Mutations in a nanobody against a DUF1971 domain

The surface this nanobody covers is a group of strands, with neighboring loops and a little helix, on a bacterial DUF1971 domain-containing protein. It mixes nonpolar side chains, exposed backbone and some charged groups. Every structure and every statement about binding here comes from computation, not from experiment.

Target sequence: MNFQNAQLPVGAERAGATPTMDETTIAPGILAKHMAPKGKCGLLVVEEGACQFVWEDDQAHPIDCDPEHPVVIFPERYHHVVITGPVKLRVEFYTLPVTLQGLDSKAPRPGEDFI

Starting nanobody sequence: QVQLQESGGGLVQAGGSLRLSCAASGGTGSIIQMAWFRQAPGKAREFAAGISTGYDYTDYEDSVKGRFTISRDNAKNTMYLQMNSLKPEDTAVYYCAARTSASFWPSDDEEDFNYWGKGTQVTVSS

Folding the sequences together gives this model.
Amino acid sequence: MNFQNAQLPVGAERAGATPTMDETTIAPGILAKHMAPKGKCGLLVVEEGACQFVWEDDQAHPIDCDPEHPVVIFPERYHHVVITGPVKLRVEFYTLPVTLQGLDSKAPRPGEDFI
Amino acid sequence: QVQLQESGGGLVQAGGSLRLSCAASGGTGSIIQMAWFRQAPGKAREFAAGISTGYDYTDYEDSVKGRFTISRDNAKNTMYLQMNSLKPEDTAVYYCAARTSASFWPSDDEEDFNYWGKGTQVTVSS
Repeated sequence: MNFQNAQLPVGAERAGATPTMDETTIAPGILAKHMAPKGKCGLLVVEEGACQFVWEDDQAHPIDCDPEHPVVIFPERYHHVVITGPVKLRVEFYTLPVTLQGLDSKAPRPGEDFI
Repeated sequence: QVQLQESGGGLVQAGGSLRLSCAASGGTGSIIQMAWFRQAPGKAREFAAGISTGYDYTDYEDSVKGRFTISRDNAKNTMYLQMNSLKPEDTAVYYCAARTSASFWPSDDEEDFNYWGKGTQVTVSS
């Protein structure tokens, strides 16, 4: 089991969520390589079952996701979700404050070191 | 071929309110997101507020949070921007924009929006 050790960035504000999806209704874009845009962050929340989350630049280390271990999706980093069996999940959307949107390239970003 | 028409702009005193409307017509079933952008005199156009058609998602630029409320009437294909507690710095041309390209993540980048209205002037006097 490889769980992420990260938290949403400080100051992230909830902007909404997808409805709950299952392995047959999941948005195809989640299963393909994509990225959160600049200034946006997400939380992959599993309500039932389990799945995996994969950073495209670290494919050898899939991240496990289950009801006790959500995954923080950082902006501007390609990723995809892998369906490993029956699952119910949602994505919660967050916006980052302007100071975290690349205005200071030396500012630490929580969770960047979770691998 | 989506067409967007803004209305509701005008002159208002500081502290006042305006409600902008954006009516969408044409192939509106392909719209995944709508937004308001604004361009103040001598400045670049900037995102003000956005709303998804498929998700529970709204987003606001920091300077308008708590004062502006974006909403949408799906049956009328119309987006609204309720602007309260207006300030002189809110003076701008407000543009309605629509996005039809498939993407999971909502955007606040004008380059991701395919269709644009002609804009409506909002002037806030002190």

Residues are numbered sequentially along each chain, not by an antibody scheme. The nanobody's CDR2 runs alongside the target strand bearing A15 and A17, its CDR3 reaches the area around target F93, and its framework residue K65 forms a salt bridge with target E13. Each candidate is made from the current lead, initially the starting design, and compared with it. All mutations are in the nanobody.

Candidate 1. D56I replaces an acidic CDR2 residue whose backbone hydrogen bonds to the backbone of target A17. The mutation is predicted to impair binding severely, and it is dropped. The model cannot place the nanobody reliably. Isoleucine can make the same backbone bond, so the original contact does not explain the loss.

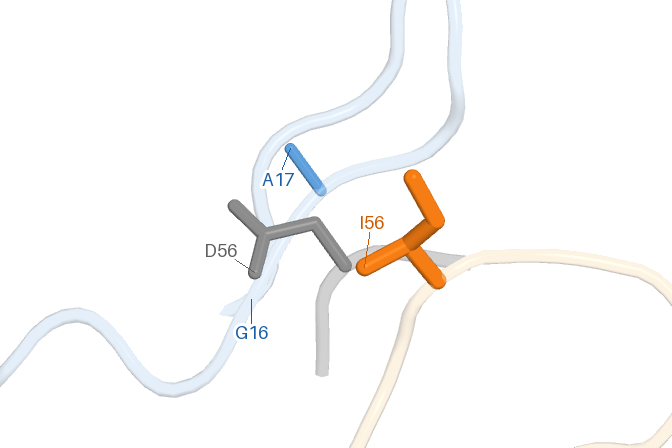
D56I is shown near target G16 and A17, with the old side chain gray, the new one orange and target residues blue, as in all the close-ups. The close-ups each come from a single predicted structure, whose polar contacts are dashed; the description keeps to bonds found in a majority of the models.

Candidate 2. W105P changes the CDR3 tryptophan that nestles among target H34, M35, A36, P37, C41, G42, I73, H79 and F93. This is computed to be highly unfavorable, so W105 stays. No dependable binding mode emerges. The likely reason is that proline's small ring cannot fill the space an indole occupies, and it may also bend the loop.

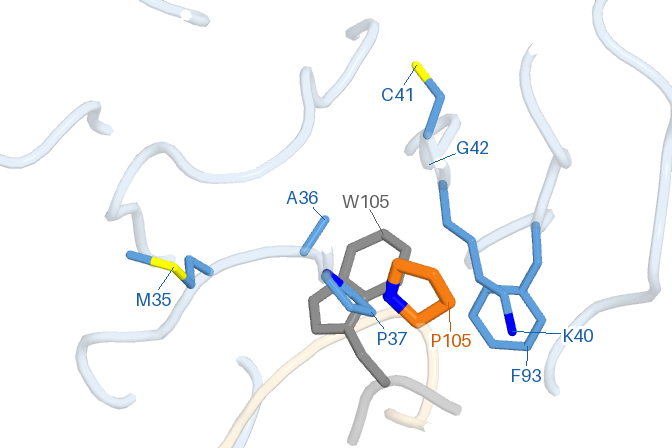
W105P is shown with target M35, A36, P37, C41, G42 and F93.

Candidate 3. Y55K, P106K and D108T come together. In the lead, Y55 of CDR2 rests against target T18 and F93, while in CDR3, P106 touches F93 and D108 forms a salt bridge with target K40. The combination is predicted to diminish binding sharply and is set aside. Its placement on the target is uncertain. Putting lysines by a nonpolar ring while removing an acid near K40 plausibly hurts, but no single mutation can be blamed.

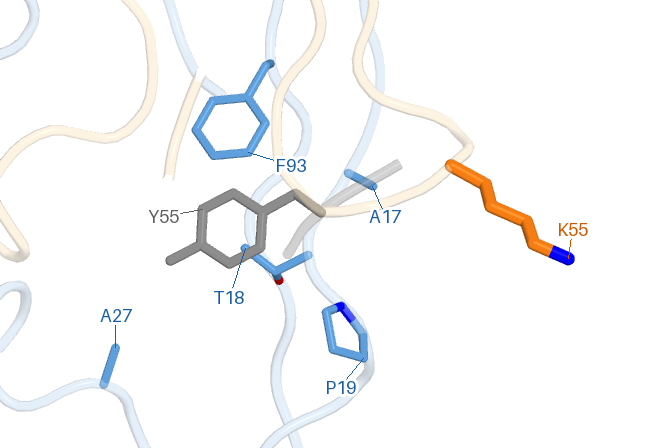
Y55K is shown near target T18, P19 and F93, with the variant laid onto the earlier design's pose.

Candidate 4. N114D turns a CDR3 amide into an acid at a position with no steady target contact. It is predicted to strengthen binding and becomes the current lead. D114 makes no lasting contact either, so the interface does not account for the gain. An effect on loop conformation or overall charge is possible.

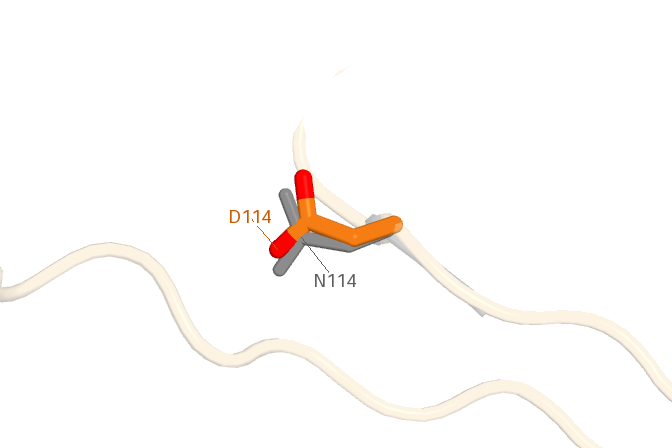
N114D is shown, with no target residue close enough to be drawn.

Candidate 5. G54R adds a long, basic side chain in CDR2, where the glycine has no persistent contact with the target. The mutation is expected to enhance affinity and is carried forward with N114D. R54 only grazes target P19, which seems too little to explain the result. Replacing a flexible glycine may steady the loop just ahead of its contacting residues.

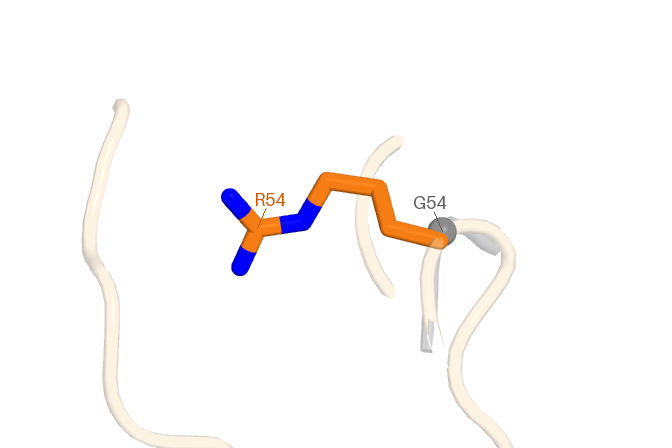
G54R is shown, with no target residue near enough to appear.

Candidate 6. T58M, D59Y and F104Y span both contacting loops. In CDR2, T58 shares a backbone hydrogen bond with target A15, and D59 pairs with target K40. F104 of CDR3 sits among target T18, A27, I30, V91 and F93. Binding is predicted to weaken greatly, and the lead stands. The modelled complex is too uncertain to read. Losing the salt bridge or pushing a hydroxyl into a mostly nonpolar site could each be costly, but the effects of the three mutations cannot be separated.

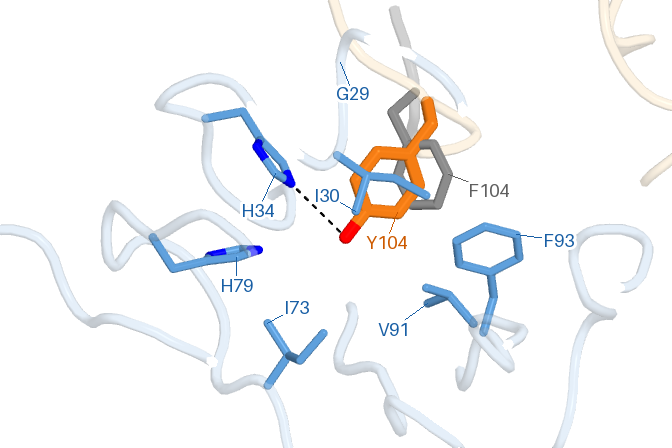
F104Y is shown with target I30, H34, I73, V91 and F93.

Candidate 7. Y55R, P106S and D108E alter the tyrosine on target T18 and F93, the proline on F93 and the acid paired with target K40. Together they are expected to reduce affinity substantially, and none is kept. No trustworthy pose is found. Glutamate preserves the charge at 108, so suspicion falls more naturally on the polar replacements around F93, although this candidate does not isolate them.

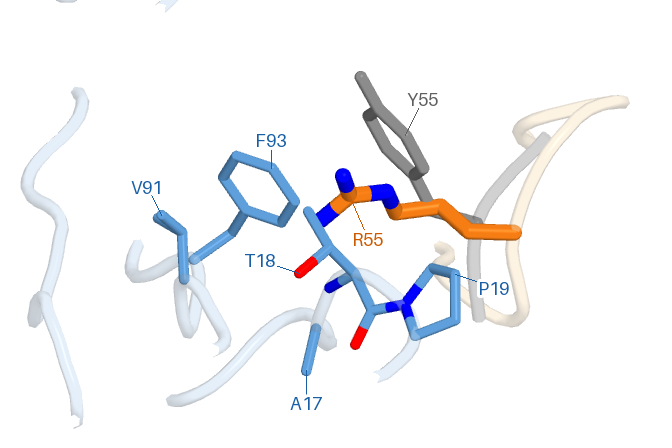
Y55R is overlaid on the earlier design's pose, near target T18, P19 and F93.

Candidate 8. D56I is tried again, now in a lead carrying G54R and N114D, where D56 still bonds through its backbone to target A17. Predicted binding is essentially unchanged, and the lead keeps D56. I56 makes the same bond, as suits a contact that does not use the side chain. The contrast with candidate 1 suggests that the cost of a mutation depends on its background, perhaps because this lead holds its pose more securely.

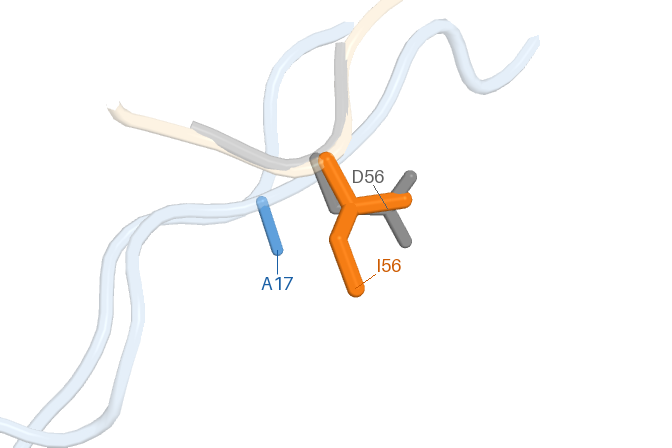
D56I is shown beside target A17.

Candidate 9. W105G removes the side chain that, in this lead, contacts target H34, M35, A36, P37, C41, G42, I73 and F93. The model predicts that this impairs binding drastically, and the tryptophan is retained. The nanobody has no well-defined position on the target. Since flexible glycine fares as poorly as rigid proline, the missing bulk is the simplest explanation for both.

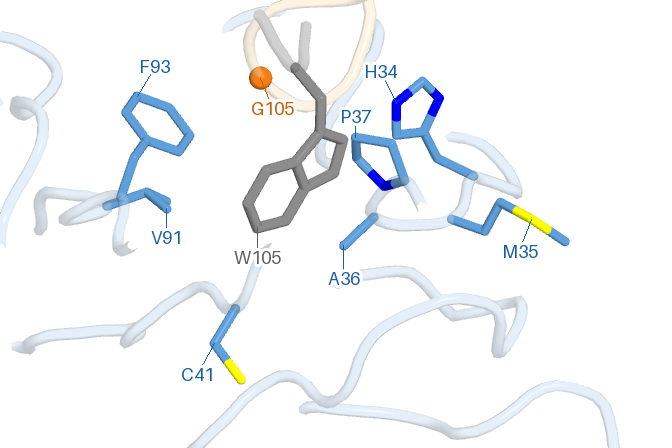
W105G is shown with target H34, M35, A36, P37, C41 and F93.

Candidate 10. Y55R, Y57F and D108E are combined. Y55 lies on target T18 and F93, and D108 pairs with target K40. Y57 of CDR2 lies on target A15 and F93 and, in this lead, also hydrogen bonds to K40. The set is computed to be very unfavorable and is discarded. No reliable contacts can be read from it. Y55R and D108E also appear in candidate 7, so that pair may be responsible, and Y57F cannot be judged on its own.

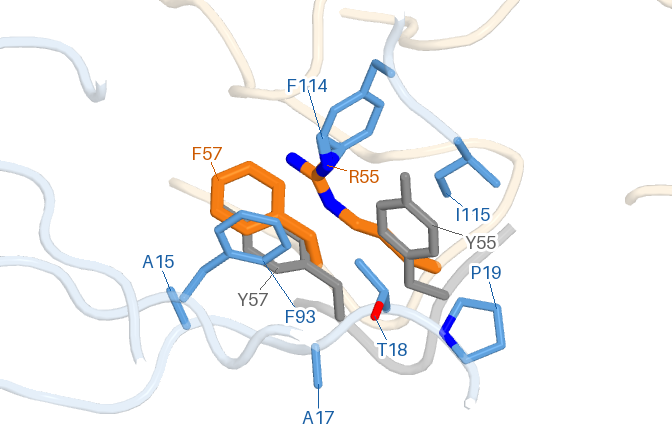
Y57F and Y55R are shown with target A15, A17, T18, P19 and F93.

Candidate 11. Y57L alone replaces the tyrosine that covers target A15 and F93 and hydrogen bonds to target K40. It is predicted to weaken binding markedly, leaving the lead as it is. L57 still touches A15 and F93 but cannot make the hydrogen bond. Having the same neighbors need not mean fitting them equally well: a branched aliphatic side chain probably covers this surface less effectively than a flat ring.

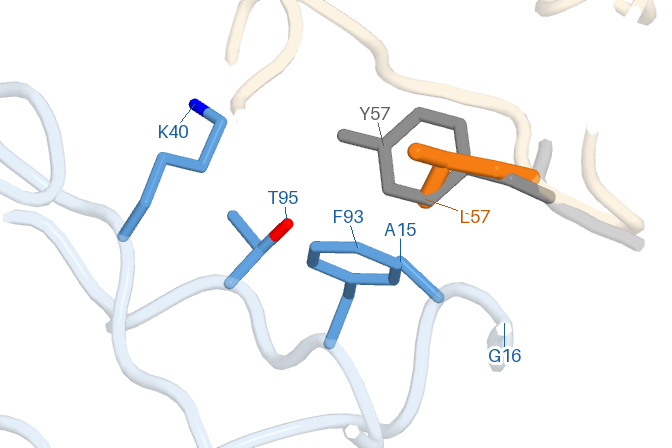
Y57L is shown with target A15, G16, K40, F93 and T95.

Candidate 12. Y55T shortens the side chain resting on target T18 and F93. This is expected to reduce affinity, plainly but not drastically, and Y55 remains. T55 reaches both residues, and new hydrogen bonds appear from nanobody D56 to the backbone of target A17 and from nanobody W105 to target H34. These apparently fail to make up for the surface that the larger ring buries.

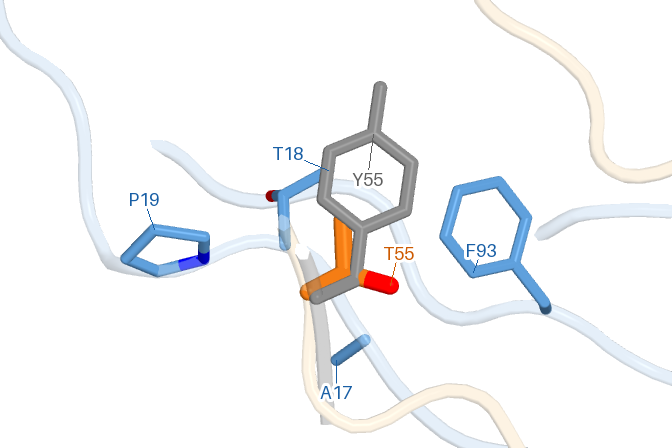
Y55T is shown with target A17, T18, P19 and F93.

Candidate 13. Y57A, T58V and W105I change the tyrosine at target A15, F93 and K40, the threonine bonded to the A15 backbone, and the tryptophan lodged between target P37, I73 and their neighbors. The trio is predicted to diminish binding heavily and is not adopted. The pose shifts, A57 and V58 have no steady contacts, and I105 touches target A36, P37, K40 and F93. Nanobody Y55 leaves F93 and gains target P19, and nanobody S107 meets P37. The D56 backbone bond to target A17 and the K65 salt bridge to target E13 both disappear. Shrinking two aromatic residues at once may let the nanobody slip off its alignment with the target strand.

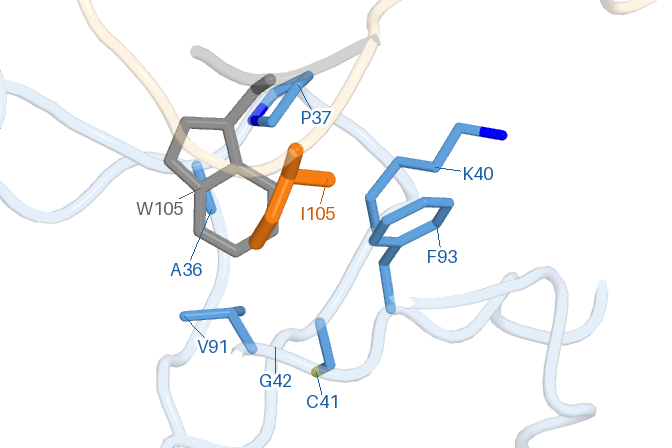
W105I is shown with target A36, P37, K40 and F93.

Candidate 14. I32T, D56I and D59E are made together. I32 in CDR1 has no steady target contact, D56 bonds to the backbone of target A17, and D59 pairs with target K40. The combination is predicted to boost binding, and all three mutations enter the current lead. T32 remains out of contact and I56 keeps the backbone bond. E59 preserves the salt bridge and also leans on target T95, while nanobody Y57 loses its hydrogen bond to K40. Glutamate's extra reach is a plausible contributor, particularly as D56I alone is neutral in candidate 8, but neither D59E nor I32T is tested separately.

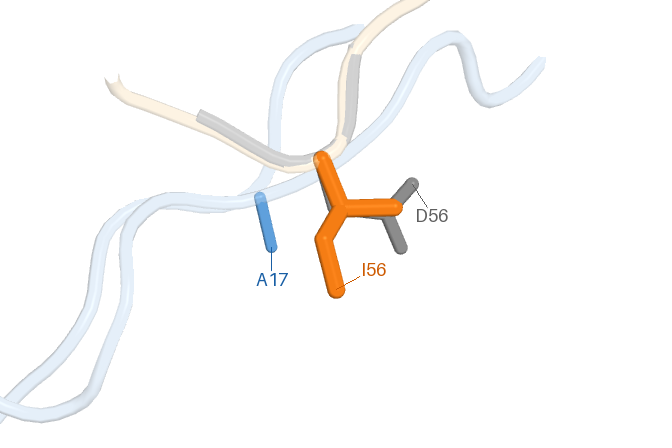
D56I is shown next to target A17.

Candidate 15. Y55T, F104R and W105P replace three aromatic residues. Y55 touches target T18 and F93, and F104 touches target T18, A27, I30, V91 and F93. W105 now contacts target M35, A36, P37, C41, G42, I73 and F93. The computed effect on binding is strongly unfavorable, and the lead is unchanged. The model settles on no clear arrangement. Y55T and W105P are each unfavorable alone in earlier leads, so the cost of F104R is unknown, although a charge seems ill suited to its nonpolar site.

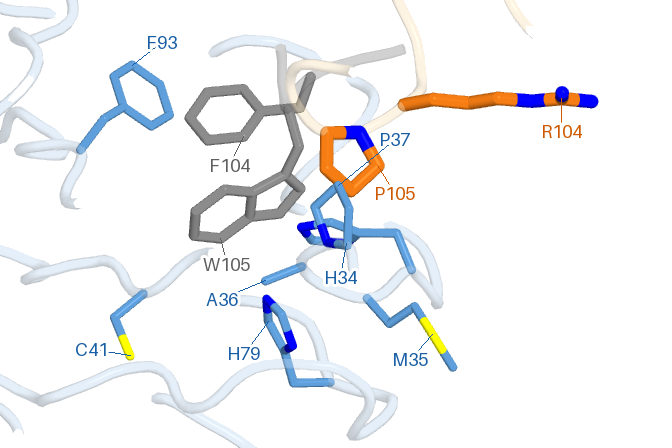
W105P and F104R are laid onto the earlier design's pose, near target H34, M35, A36, P37, H79 and F93.

Candidate 16. I56F, E59Y and W105M change the residue bonded to the target A17 backbone, the acid contacting target K40 and T95, and the tryptophan spanning target M35 to F93. A large reduction in affinity is expected, and the set is dropped. The binding mode is unresolved. Methionine is nonpolar but lacks the breadth of an indole, and tyrosine cannot form a salt bridge. Either could matter, as could the added bulk at 56.

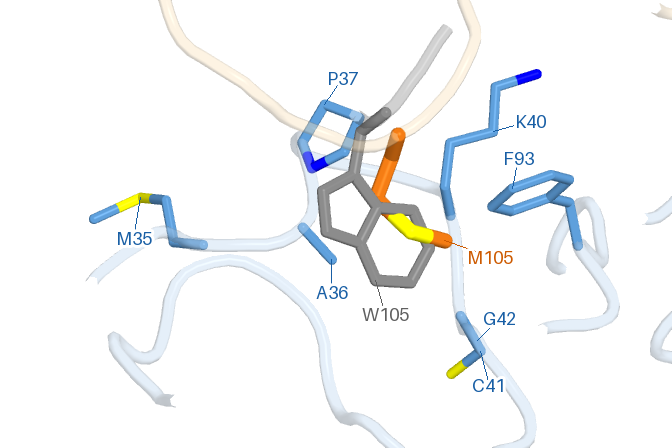
W105M is shown with target M35, A36, P37, C41, G42 and F93.

Candidate 17. D108N neutralizes the CDR3 acid that pairs with target K40. Binding is predicted to stay about the same, and the lead retains D108. N108 only brushes K40, while the backbone of nanobody P106 gains a hydrogen bond to that lysine. This bond, together with the acid still present at 59, may make the salt bridge from 108 dispensable.

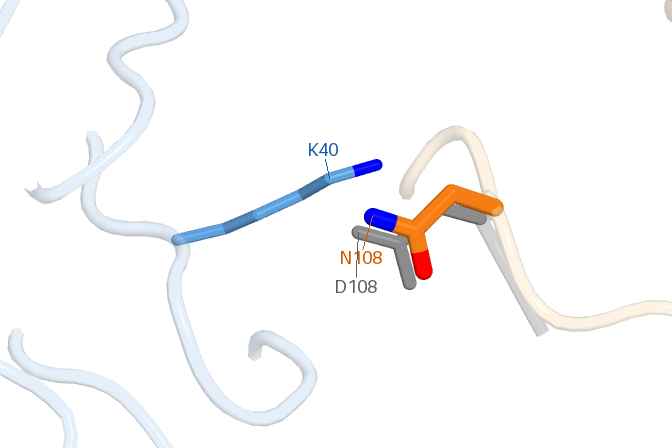
D108N is shown with target K40.

Candidate 18. Y57V replaces the tyrosine lying on target A15 and F93. It is predicted to impair binding considerably, and Y57 stays. V57 touches A15, F93 and also target G16. Because Y57 has no hydrogen bond to target K40 in this lead, the result points to the size and shape of the ring, a reading that also fits Y57L.

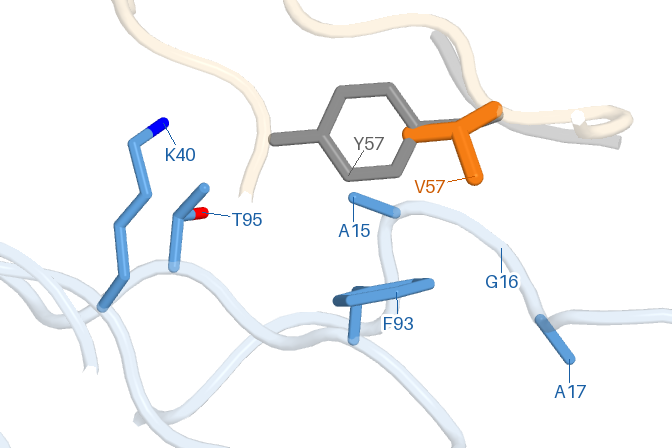
Y57V is shown with target A15, G16, A17 and F93.

The best design is candidate 14, which carries I32T, G54R, D56I, D59E and N114D. It is predicted to bind far better than the starting design, and its interface is modelled with confidence.

Final nanobody sequence: QVQLQESGGGLVQAGGSLRLSCAASGGTGSITQMAWFRQAPGKAREFAAGISTRYIYTEYEDSVKGRFTISRDNAKNTMYLQMNSLKPEDTAVYYCAARTSASFWPSDDEEDFDYWGKGTQVTVSS

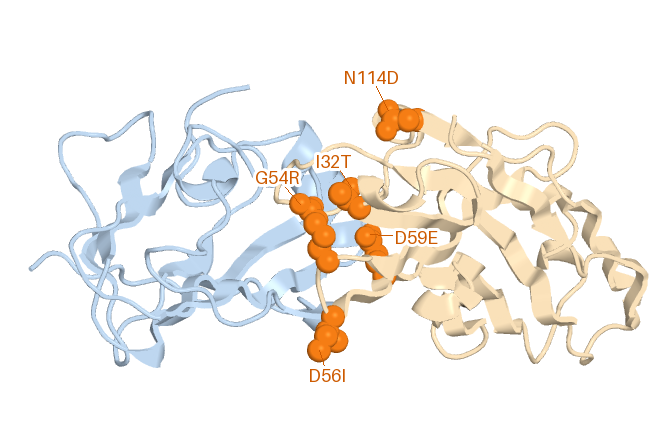
The whole final complex is shown with the target pale blue, the nanobody pale orange and the side chains that differ from the start as orange spheres.

The predictions favor a binder that surrounds target F93 with rings, supplied here by Y55, Y57, F104, W105 and P106. Tryptophan at 105 suits the site lined by target M35 to P37, C41, G42 and I73, and every candidate that replaces it is computed to be much less favorable. Single mutations also support tyrosine at 57 and, less strongly, at 55. F104, against target A27, I30 and V91, and P106 look worth keeping, although they are only changed in combinations.

Around this core, the predictions favor backbone pairing from binder positions 56 and 58 to target A17 and A15. Position 56 accepts aspartate or isoleucine once R54 and D114 are present, and those two residues improve predicted binding for reasons the contacts leave open. The best design meets target E13 with K65, and target K40 with E59 and D108, of which the latter can be asparagine at no evident cost. The changes to avoid are smaller side chains at 55, 57 and 105 and, on evidence from combinations only, positive charges around target F93 or tyrosine in place of the acid at 59.